# Substitutions in a minibinder for a TipAS antibiotic-recognition domain-containing protein

The target is a bacterial TipAS antibiotic-recognition domain-containing protein.

Target sequence: MPMAKRRRQPRRPREKSPTVSYTDPQGNVLELRERLSAATIAKIGEPPASHAASLEDAWARREEALFERLAVSWEISGLPLDDQKMLLGRYRMAAPDERAWVRRTIAEHLERHIPELT

Starting binder, the first reference: SEELKEYLEELFRDLLRHVAKVKGKSEEKFEEAYRIILEALDEFFAEHGDAFEDEDFKSRKAFDELGPAYREALRRLAQ

This is the structural model for those sequences.
Amino acid sequence: MPMAKRRRQPRRPREKSPTVSYTDPQGNVLELRERLSAATIAKIGEPPASHAASLEDAWARREEALFERLAVSWEISGLPLDDQKMLLGRYRMAAPDERAWVRRTIAEHLERHIPELT
Amino acid sequence: SEELKEYLEELFRDLLRHVAKVKGKSEEKFEEAYRIILEALDEFFAEHGDAFEDEDFKSRKAFDELGPAYREALRRLAQ
Repeated sequence: MPMAKRRRQPRRPREKSPTVSYTDPQGNVLELRERLSAATIAKIGEPPASHAASLEDAWARREEALFERLAVSWEISGLPLDDQKMLLGRYRMAAPDERAWVRRTIAEHLERHIPELT
Repeated sequence: SEELKEYLEELFRDLLRHVAKVKGKSEEKFEEAYRIILEALDEFFAEHGDAFEDEDFKSRKAFDELGPAYREALRRLAQ
């Protein structure tokens, strides 16, 4: 689909996109975009390009893409992160229990707000 | 490879500088903490630099092994 041919949004308001915040048992707060654009949803929903690499690998890449597109901010032990590169890097370094919590949180978020990706 | 190492160096530098700025830590404290990360990176690439053909797998392995070093660097920065 040609990108330049999209029907335009009602212009460029400076308004903030709606988000939903989630708090883990340690009080850390993850803020996710409530929705994603139709183009982003279609892209994430595409099956992996080939293969067979492995189902585990394909799911890991999808989880990172979801986090990258959804995360707006993440406050961990009082340290807020809101830069996209830092957010993704911090997620990729997450301890197993942190990663499990984020995975569950994104899954719940999708069921409620972006059921197209469930 | 060289691109992954540079990417990780920049990422950890940016993360630690952000923490140092938010917590009001000196440049000296930042450099002390960042050295912990740089030493862990050098060790990782010395041990694993040629061990993986797949850059995505190597990247994931690096993040898994460097997480503890990042957390140690944060502890040092907090002192």

Every structure and every effect on binding described here comes from computation, not from experiment.

## Binder helices 1 and 3 against the target

Round 1 makes L15E+F63Y, which seems to hurt predicted binding. In the reference, binder Leu15 on helix 1 rests against target Leu81 and Met86, and binder Phe63 on helix 3 against target Arg92 and Met93. Adding a charge and a hydroxyl to these largely nonpolar contacts is plausibly costly, but the variant cannot be placed reliably, and neither substitution can be blamed alone.

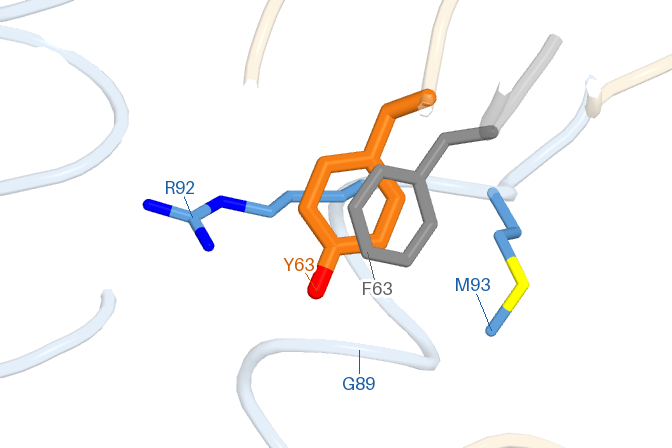
F63Y near target Gly89, Arg92 and Met93, with the old side chain gray, the new one orange and target residues blue. Here and below, any dashes link polar atoms that lie close in one sampled model; the description keeps to bonds found in a majority of the models.

In round 2, scoring R71F suggests poorer binding. Binder Arg71, on helix 3, hydrogen-bonds to the backbone of target Met93. A phenylalanine side chain cannot donate that bond, a likely explanation, although its own position is uncertain.

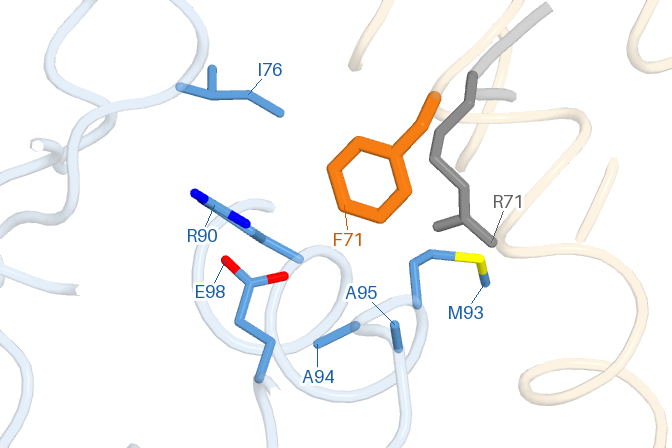
R71F near target Ile76, Arg90, Met93 and Ala95.

The R60F+R71Q variant of round 3 is predicted to bind far worse. Binder Arg60, also on helix 3, forms a salt bridge with target Asp57 despite the like charge of target Arg61 nearby. Phenylalanine gives up that pairing, and the shorter glutamine at 71 may not reach the target Met93 backbone. No dependable model of the complex shows what replaces either contact.

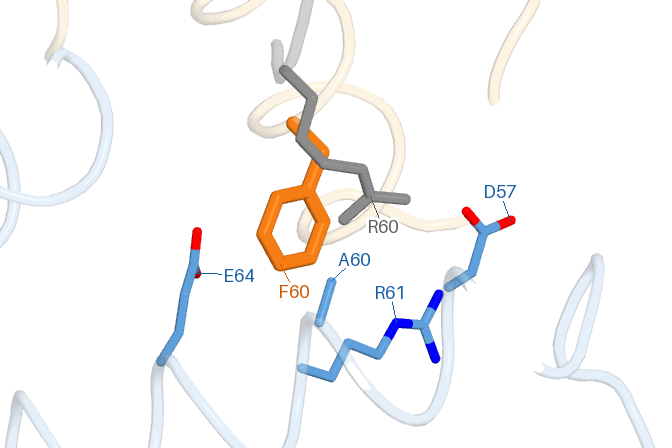
R60F near target Asp57, Arg61 and Glu64.

Round 4 tries D56E, which seems to do little to predicted binding and is not kept. Binder Asp56, on helix 3, pairs with target Arg61, and the longer glutamate keeps that salt bridge while adding some packing. Binder Arg60 also gains a salt bridge to target Glu64, without evident benefit.

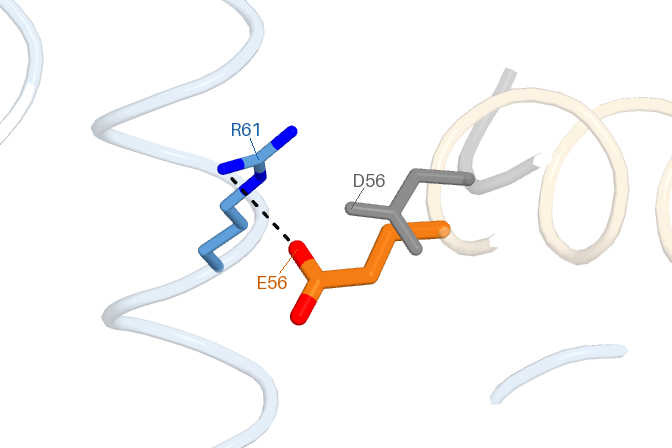
D56E beside target Arg61.

Scoring E10W in round 5 suggests weaker binding. Binder Glu10, on helix 1, forms a salt bridge with target Lys85. The variant's placement is unresolved, but exchanging a charge partner for a bulky neutral ring could account for the loss.

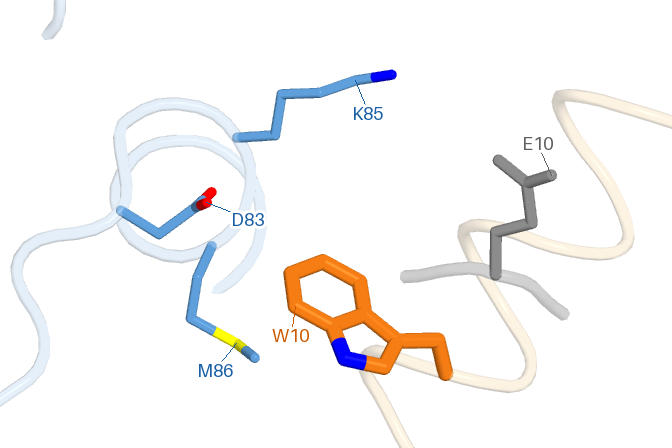
E10W near target Asp83, Lys85 and Met86.

The R60W variant of round 6 is predicted to bind far worse. Again there is no trustworthy pose, but here position 60 changes alone. Losing the salt bridge to target Asp57, or forcing a large ring among charged neighbors, may be responsible.

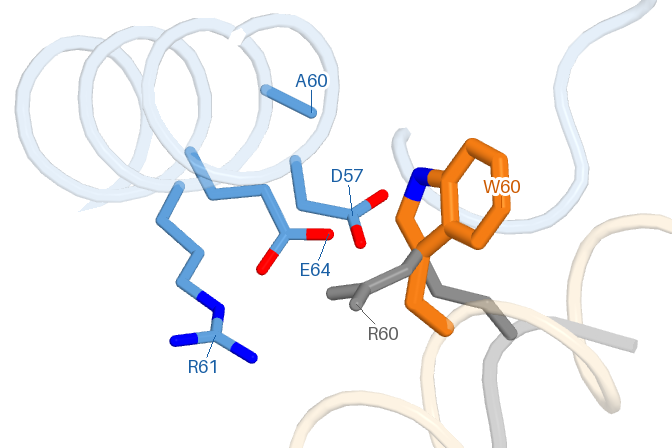
R60W near target Asp57, Arg61 and Glu64.

## The target's Leu79 loop and Arg61

In round 7, V22R seems to leave predicted binding about the same, so the starting design remains the reference. Binder Val22, on helix 1, touches target Leu79, and arginine extends that contact to Pro80. Meanwhile binder Ser59 loses its hydrogen bond to target Arg92, which may offset the gain.

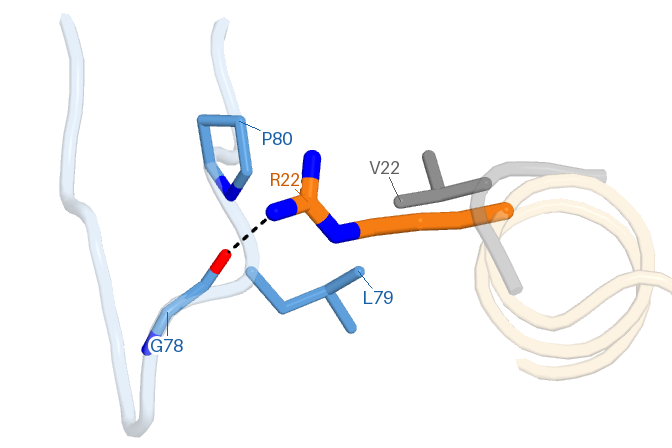
V22R beside target Gly78, Leu79 and Pro80.

Scoring V22H+I37A in round 8 suggests better binding, and this variant becomes the reference. Binder His22 covers target Pro80 as well as Leu79, and binder Asp14 now meets target Met86. Binder position 37, on helix 2, has no stable target contact before or after. A flat ring lying against proline is an appealing explanation, but arginine reaches the same residues without benefit, and I37A could act indirectly.

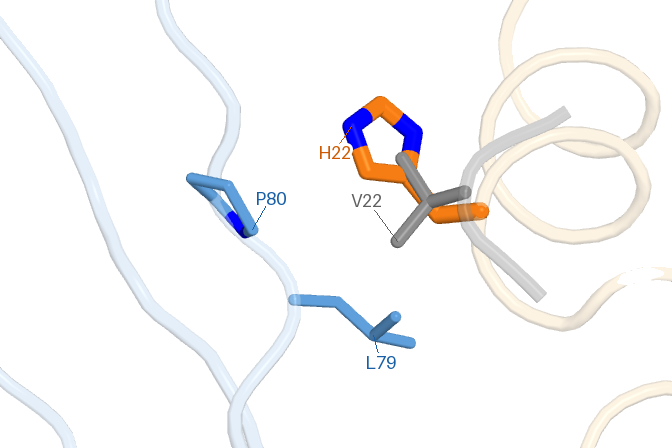
V22H beside target Leu79 and Pro80.

The D56E+A73V variant of round 9 is predicted to bind better and takes over as the reference. Where binder Asp56 packs and pairs with target Arg61, Glu56 only grazes it. Binder position 73, on helix 3, makes no lasting target contact as either residue. Binder Leu11 gains target Met93, while binder Asp14 loses target Met86. These contacts do not readily explain the improvement.

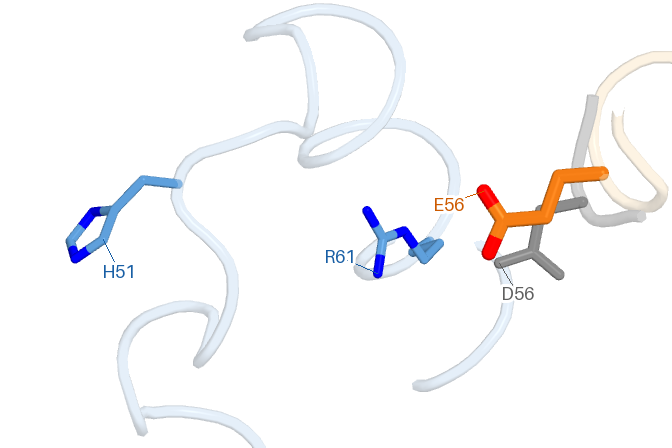
D56E near target His51 and Arg61.

Round 10 introduces L8P+H22F, which seems to hurt predicted binding badly. Binder Leu8 only brushes target Met93, but it lies within helix 1, where proline would remove a backbone hydrogen bond and could distort the fold. Phenylalanine also replaces the histidine against target Leu79 and Pro80. The new contacts are uncertain, and the two effects cannot be separated.

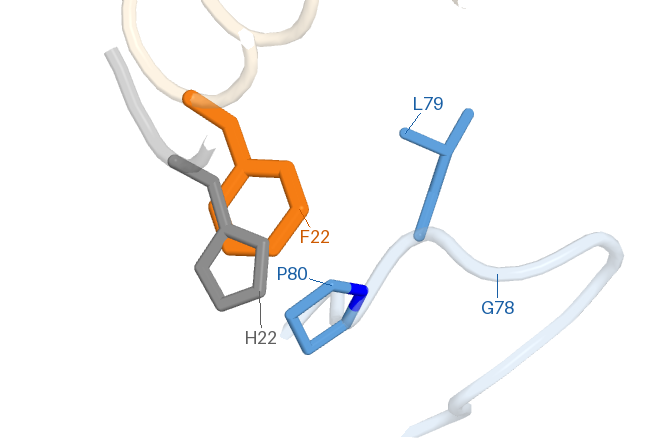
H22F beside target Gly78, Leu79 and Pro80.

## The surface around target Met93

In round 11, scoring F63V+R71Y suggests much poorer binding. Binder Val63 still touches target Arg92 and Met93, though it offers less surface than phenylalanine. Binder Arg71 bonds to the target Met93 backbone and lies against Ala95, whereas tyrosine bonds to the target Arg90 backbone and packs against Ile76 and Met93. The binder shifts, and its His22 leaves target Pro80. The new contacts may come at the expense of the overall fit.

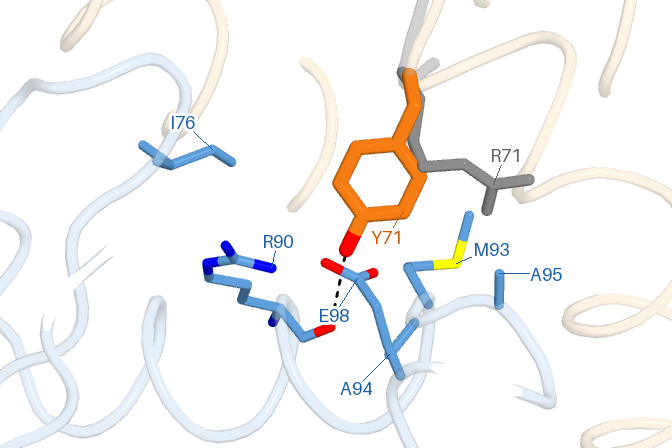
R71Y among target Ile76, Arg90, Met93 and Ala95.

The L11F variant of round 12 is predicted to bind better and becomes the reference. Binder Leu11, on helix 1, sits against target Gly89 and Met93, and phenylalanine keeps both while reaching Met86. Glycine has no side chain, so it probably leaves a hollow on the target helix that the ring fills more fully. Binder Leu15 and Leu74 gain target Ile76, and binder Lys23 gains target Leu79. In exchange, binder Leu15 and His18 let go of target Met86 and Leu79, respectively.

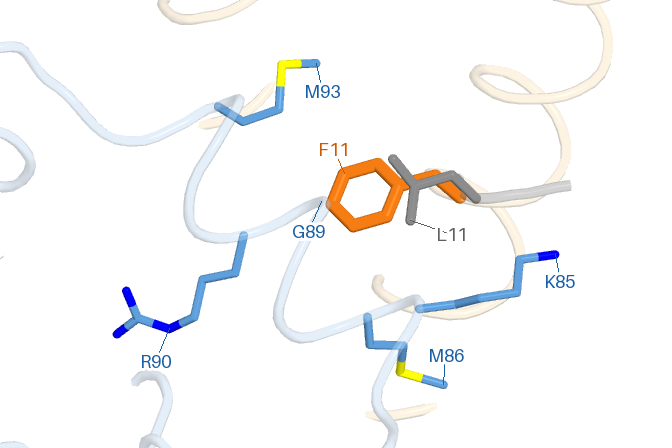
L11F among target Met86, Gly89 and Met93.

In round 13, D14E+R71H seems to hurt predicted binding greatly. Binder Glu14 contacts target Met86 more fully than aspartate does, but brings its negative charge near target Asp83. Binder His71 only skims target Met93 and Ala95, without arginine's backbone hydrogen bond. Both repulsion and lost reach could contribute.

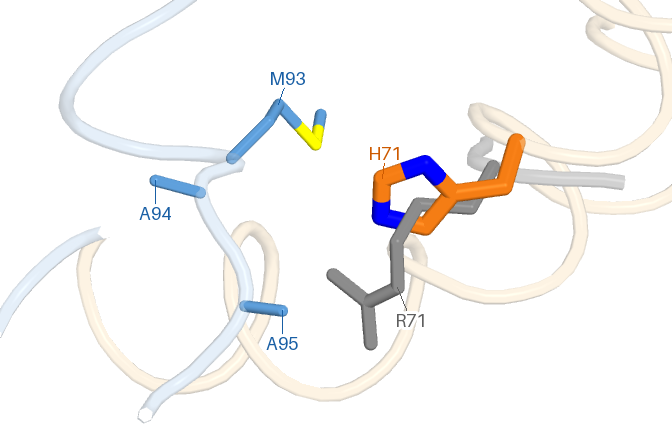
R71H beside target Met93, Ala94 and Ala95.

Scoring F57E+R71H in round 14 suggests far weaker binding. Binder His71 again misses the hydrogen bond and scarcely reaches target Met93. Binder position 57, on helix 3, has no regular target contact in either form. Elsewhere, binder Tyr7, Leu15 and His22 lose their respective contacts with target Arg92, Ile76 and Pro80. Suspicion falls on the recurring R71H, though this pair does not isolate it.

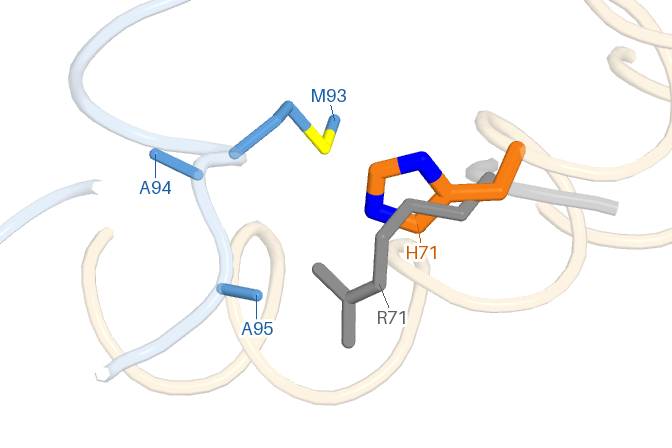
R71H, here paired with F57E, near target Met93, Ala94 and Ala95.

## Target Met86, Arg92 and the neighboring loop

The D14E+D64A variant of round 15 is predicted to bind far worse. Binder Glu14 again turns a glancing contact with target Met86 into packing, while binder position 64, on helix 3, has no steady partner on the target before or after. Binder Tyr7 and Arg60 lose hydrogen bonds to target Arg92, and binder His22 leaves target Pro80. New bonds from binder Lys23 and Ser59, to target Ser77 and Arg92 respectively, apparently do not compensate.

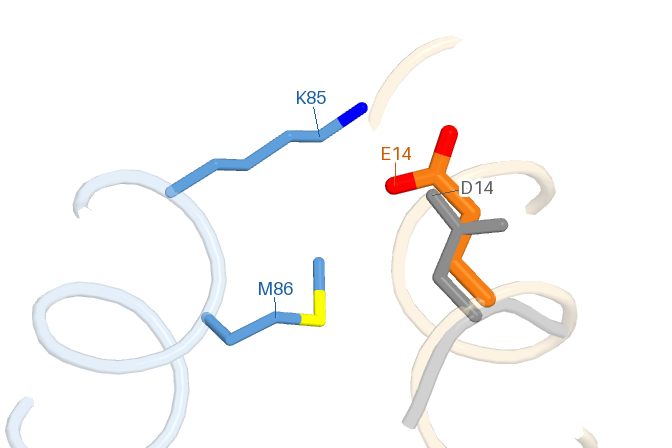
D14E beside target Lys85 and Met86.

Round 16 makes D14L+K23F, which seems to hurt predicted binding. Binder Leu14 stays marginal, as aspartate is, just brushing target Lys85 and Met86. On the same binder helix, Phe23 meets target Ser77, where lysine meets Leu79. The cost may lie elsewhere: binder Glu10 loses its salt bridge to target Lys85, and binder His18 its hydrogen bond to the target Pro80 backbone.

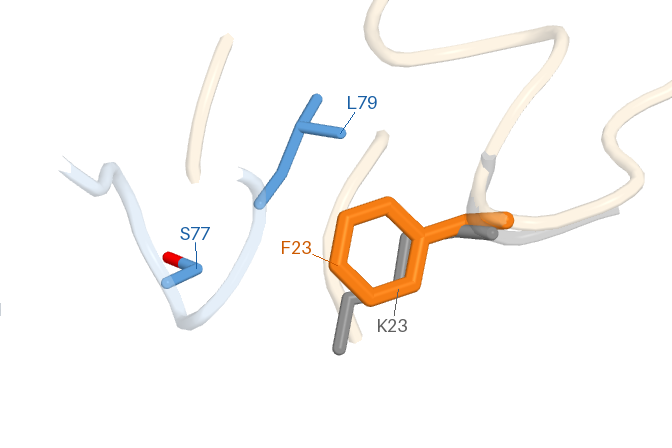
K23F beside target Ser77 and Leu79.

Scoring R60W on the current reference, in round 17, suggests much poorer binding. Here binder Arg60 hydrogen-bonds to the backbone of target Arg92, despite the nearby positive charge of target Arg99. Tryptophan finds no lasting contact. Arginine's partner differs from that in round 6, but both results suggest a need for a long, flexible polar side chain.

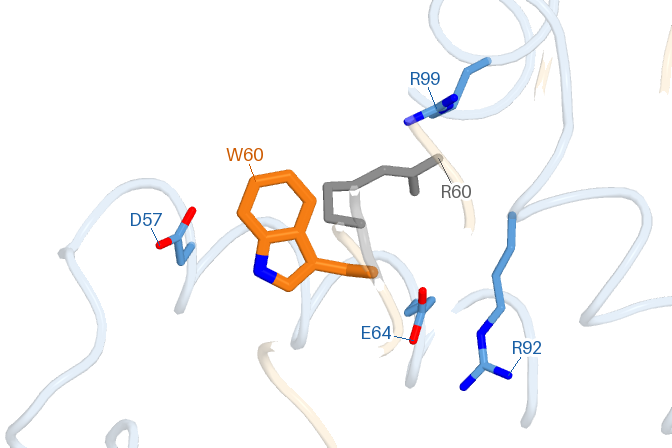
R60W with target Asp57, Glu64, Arg92 and Arg99.

The V19A variant of round 18 is predicted to bind worse. Binder position 19, on helix 1, touches target Leu79 as either residue, but its neighbors rearrange. Although some contacts form, binder Leu15, His18 and Lys23 lose target Ile76, Leu81 and Leu79, respectively. Valine's extra bulk probably helps seat the helix against this loop.

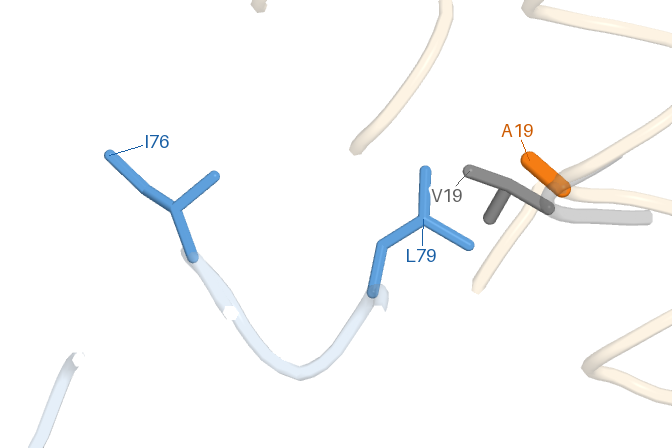
V19A beside target Ile76 and Leu79.

In round 19, F57E alone seems to hurt predicted binding. Neither side chain contacts the target steadily, yet binder Tyr7 and Arg60 lose their bonds to target Arg92, and binder His22 leaves target Pro80. Phe57 may support the binder's own fold. The loss is smaller than in round 14, which suggests that R71H adds a cost of its own there.

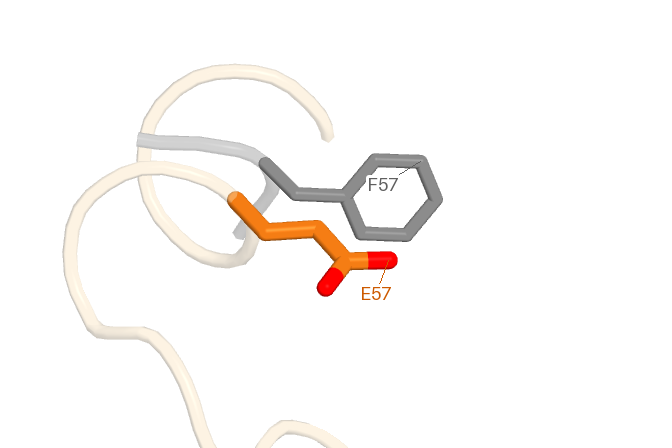
F57E on the binder, with no target residue close enough to draw.

## The interface as a whole

The best design is the reference from round 12. It carries L11F+V22H+I37A+D56E+A73V and is predicted to bind far better than the start, with a confidently modelled interface.

Final sequence: SEELKEYLEEFFRDLLRHVAKHKGKSEEKFEEAYRIALEALDEFFAEHGDAFEDEEFKSRKAFDELGPAYREVLRRLAQ

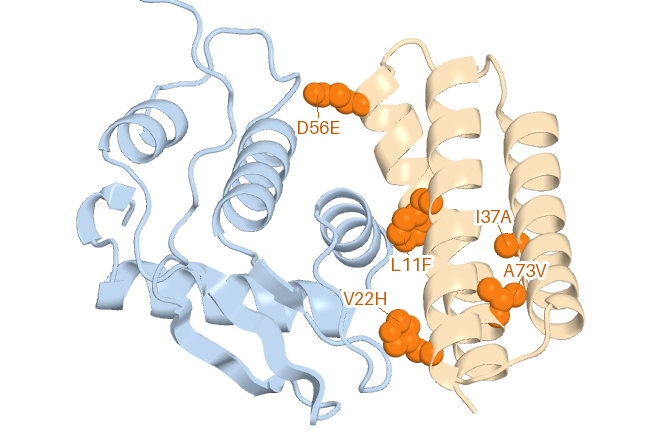
The final complex, with the target pale blue, the binder pale orange and side chains that differ from the start as orange spheres.

The predictions favor a binder that covers two largely nonpolar surfaces. Around target Met93 they favor aromatic side chains, supplied by binder Phe11, Phe12, Phe63 and Tyr70. The clearest evidence is for Phe11, over target Gly89. Along the target loop from Ile76 to Leu81, they favor aliphatic bulk at binder Leu15, Val19 and Leu74, with further packing from His18, His22 and Lys23.

Around these surfaces, they favor arginines at binder positions 60 and 71, long enough to bond to the target backbone at Arg92 and Met93. Binder Tyr7 and His18 add hydrogen bonds to target Arg92 and Pro80. Acidic side chains suit binder positions 10 and 56, which in the final model form salt bridges with target Lys85 and Arg61.

The predictions disfavor aromatic replacements for binder Glu10, Arg60 or Arg71, trimming Val19 to alanine, and putting an acid in place of Phe57. Proline within helix 1, a charge at binder position 15 and changes to binder Asp14 or Phe63 also look risky, although each appears only alongside another substitution.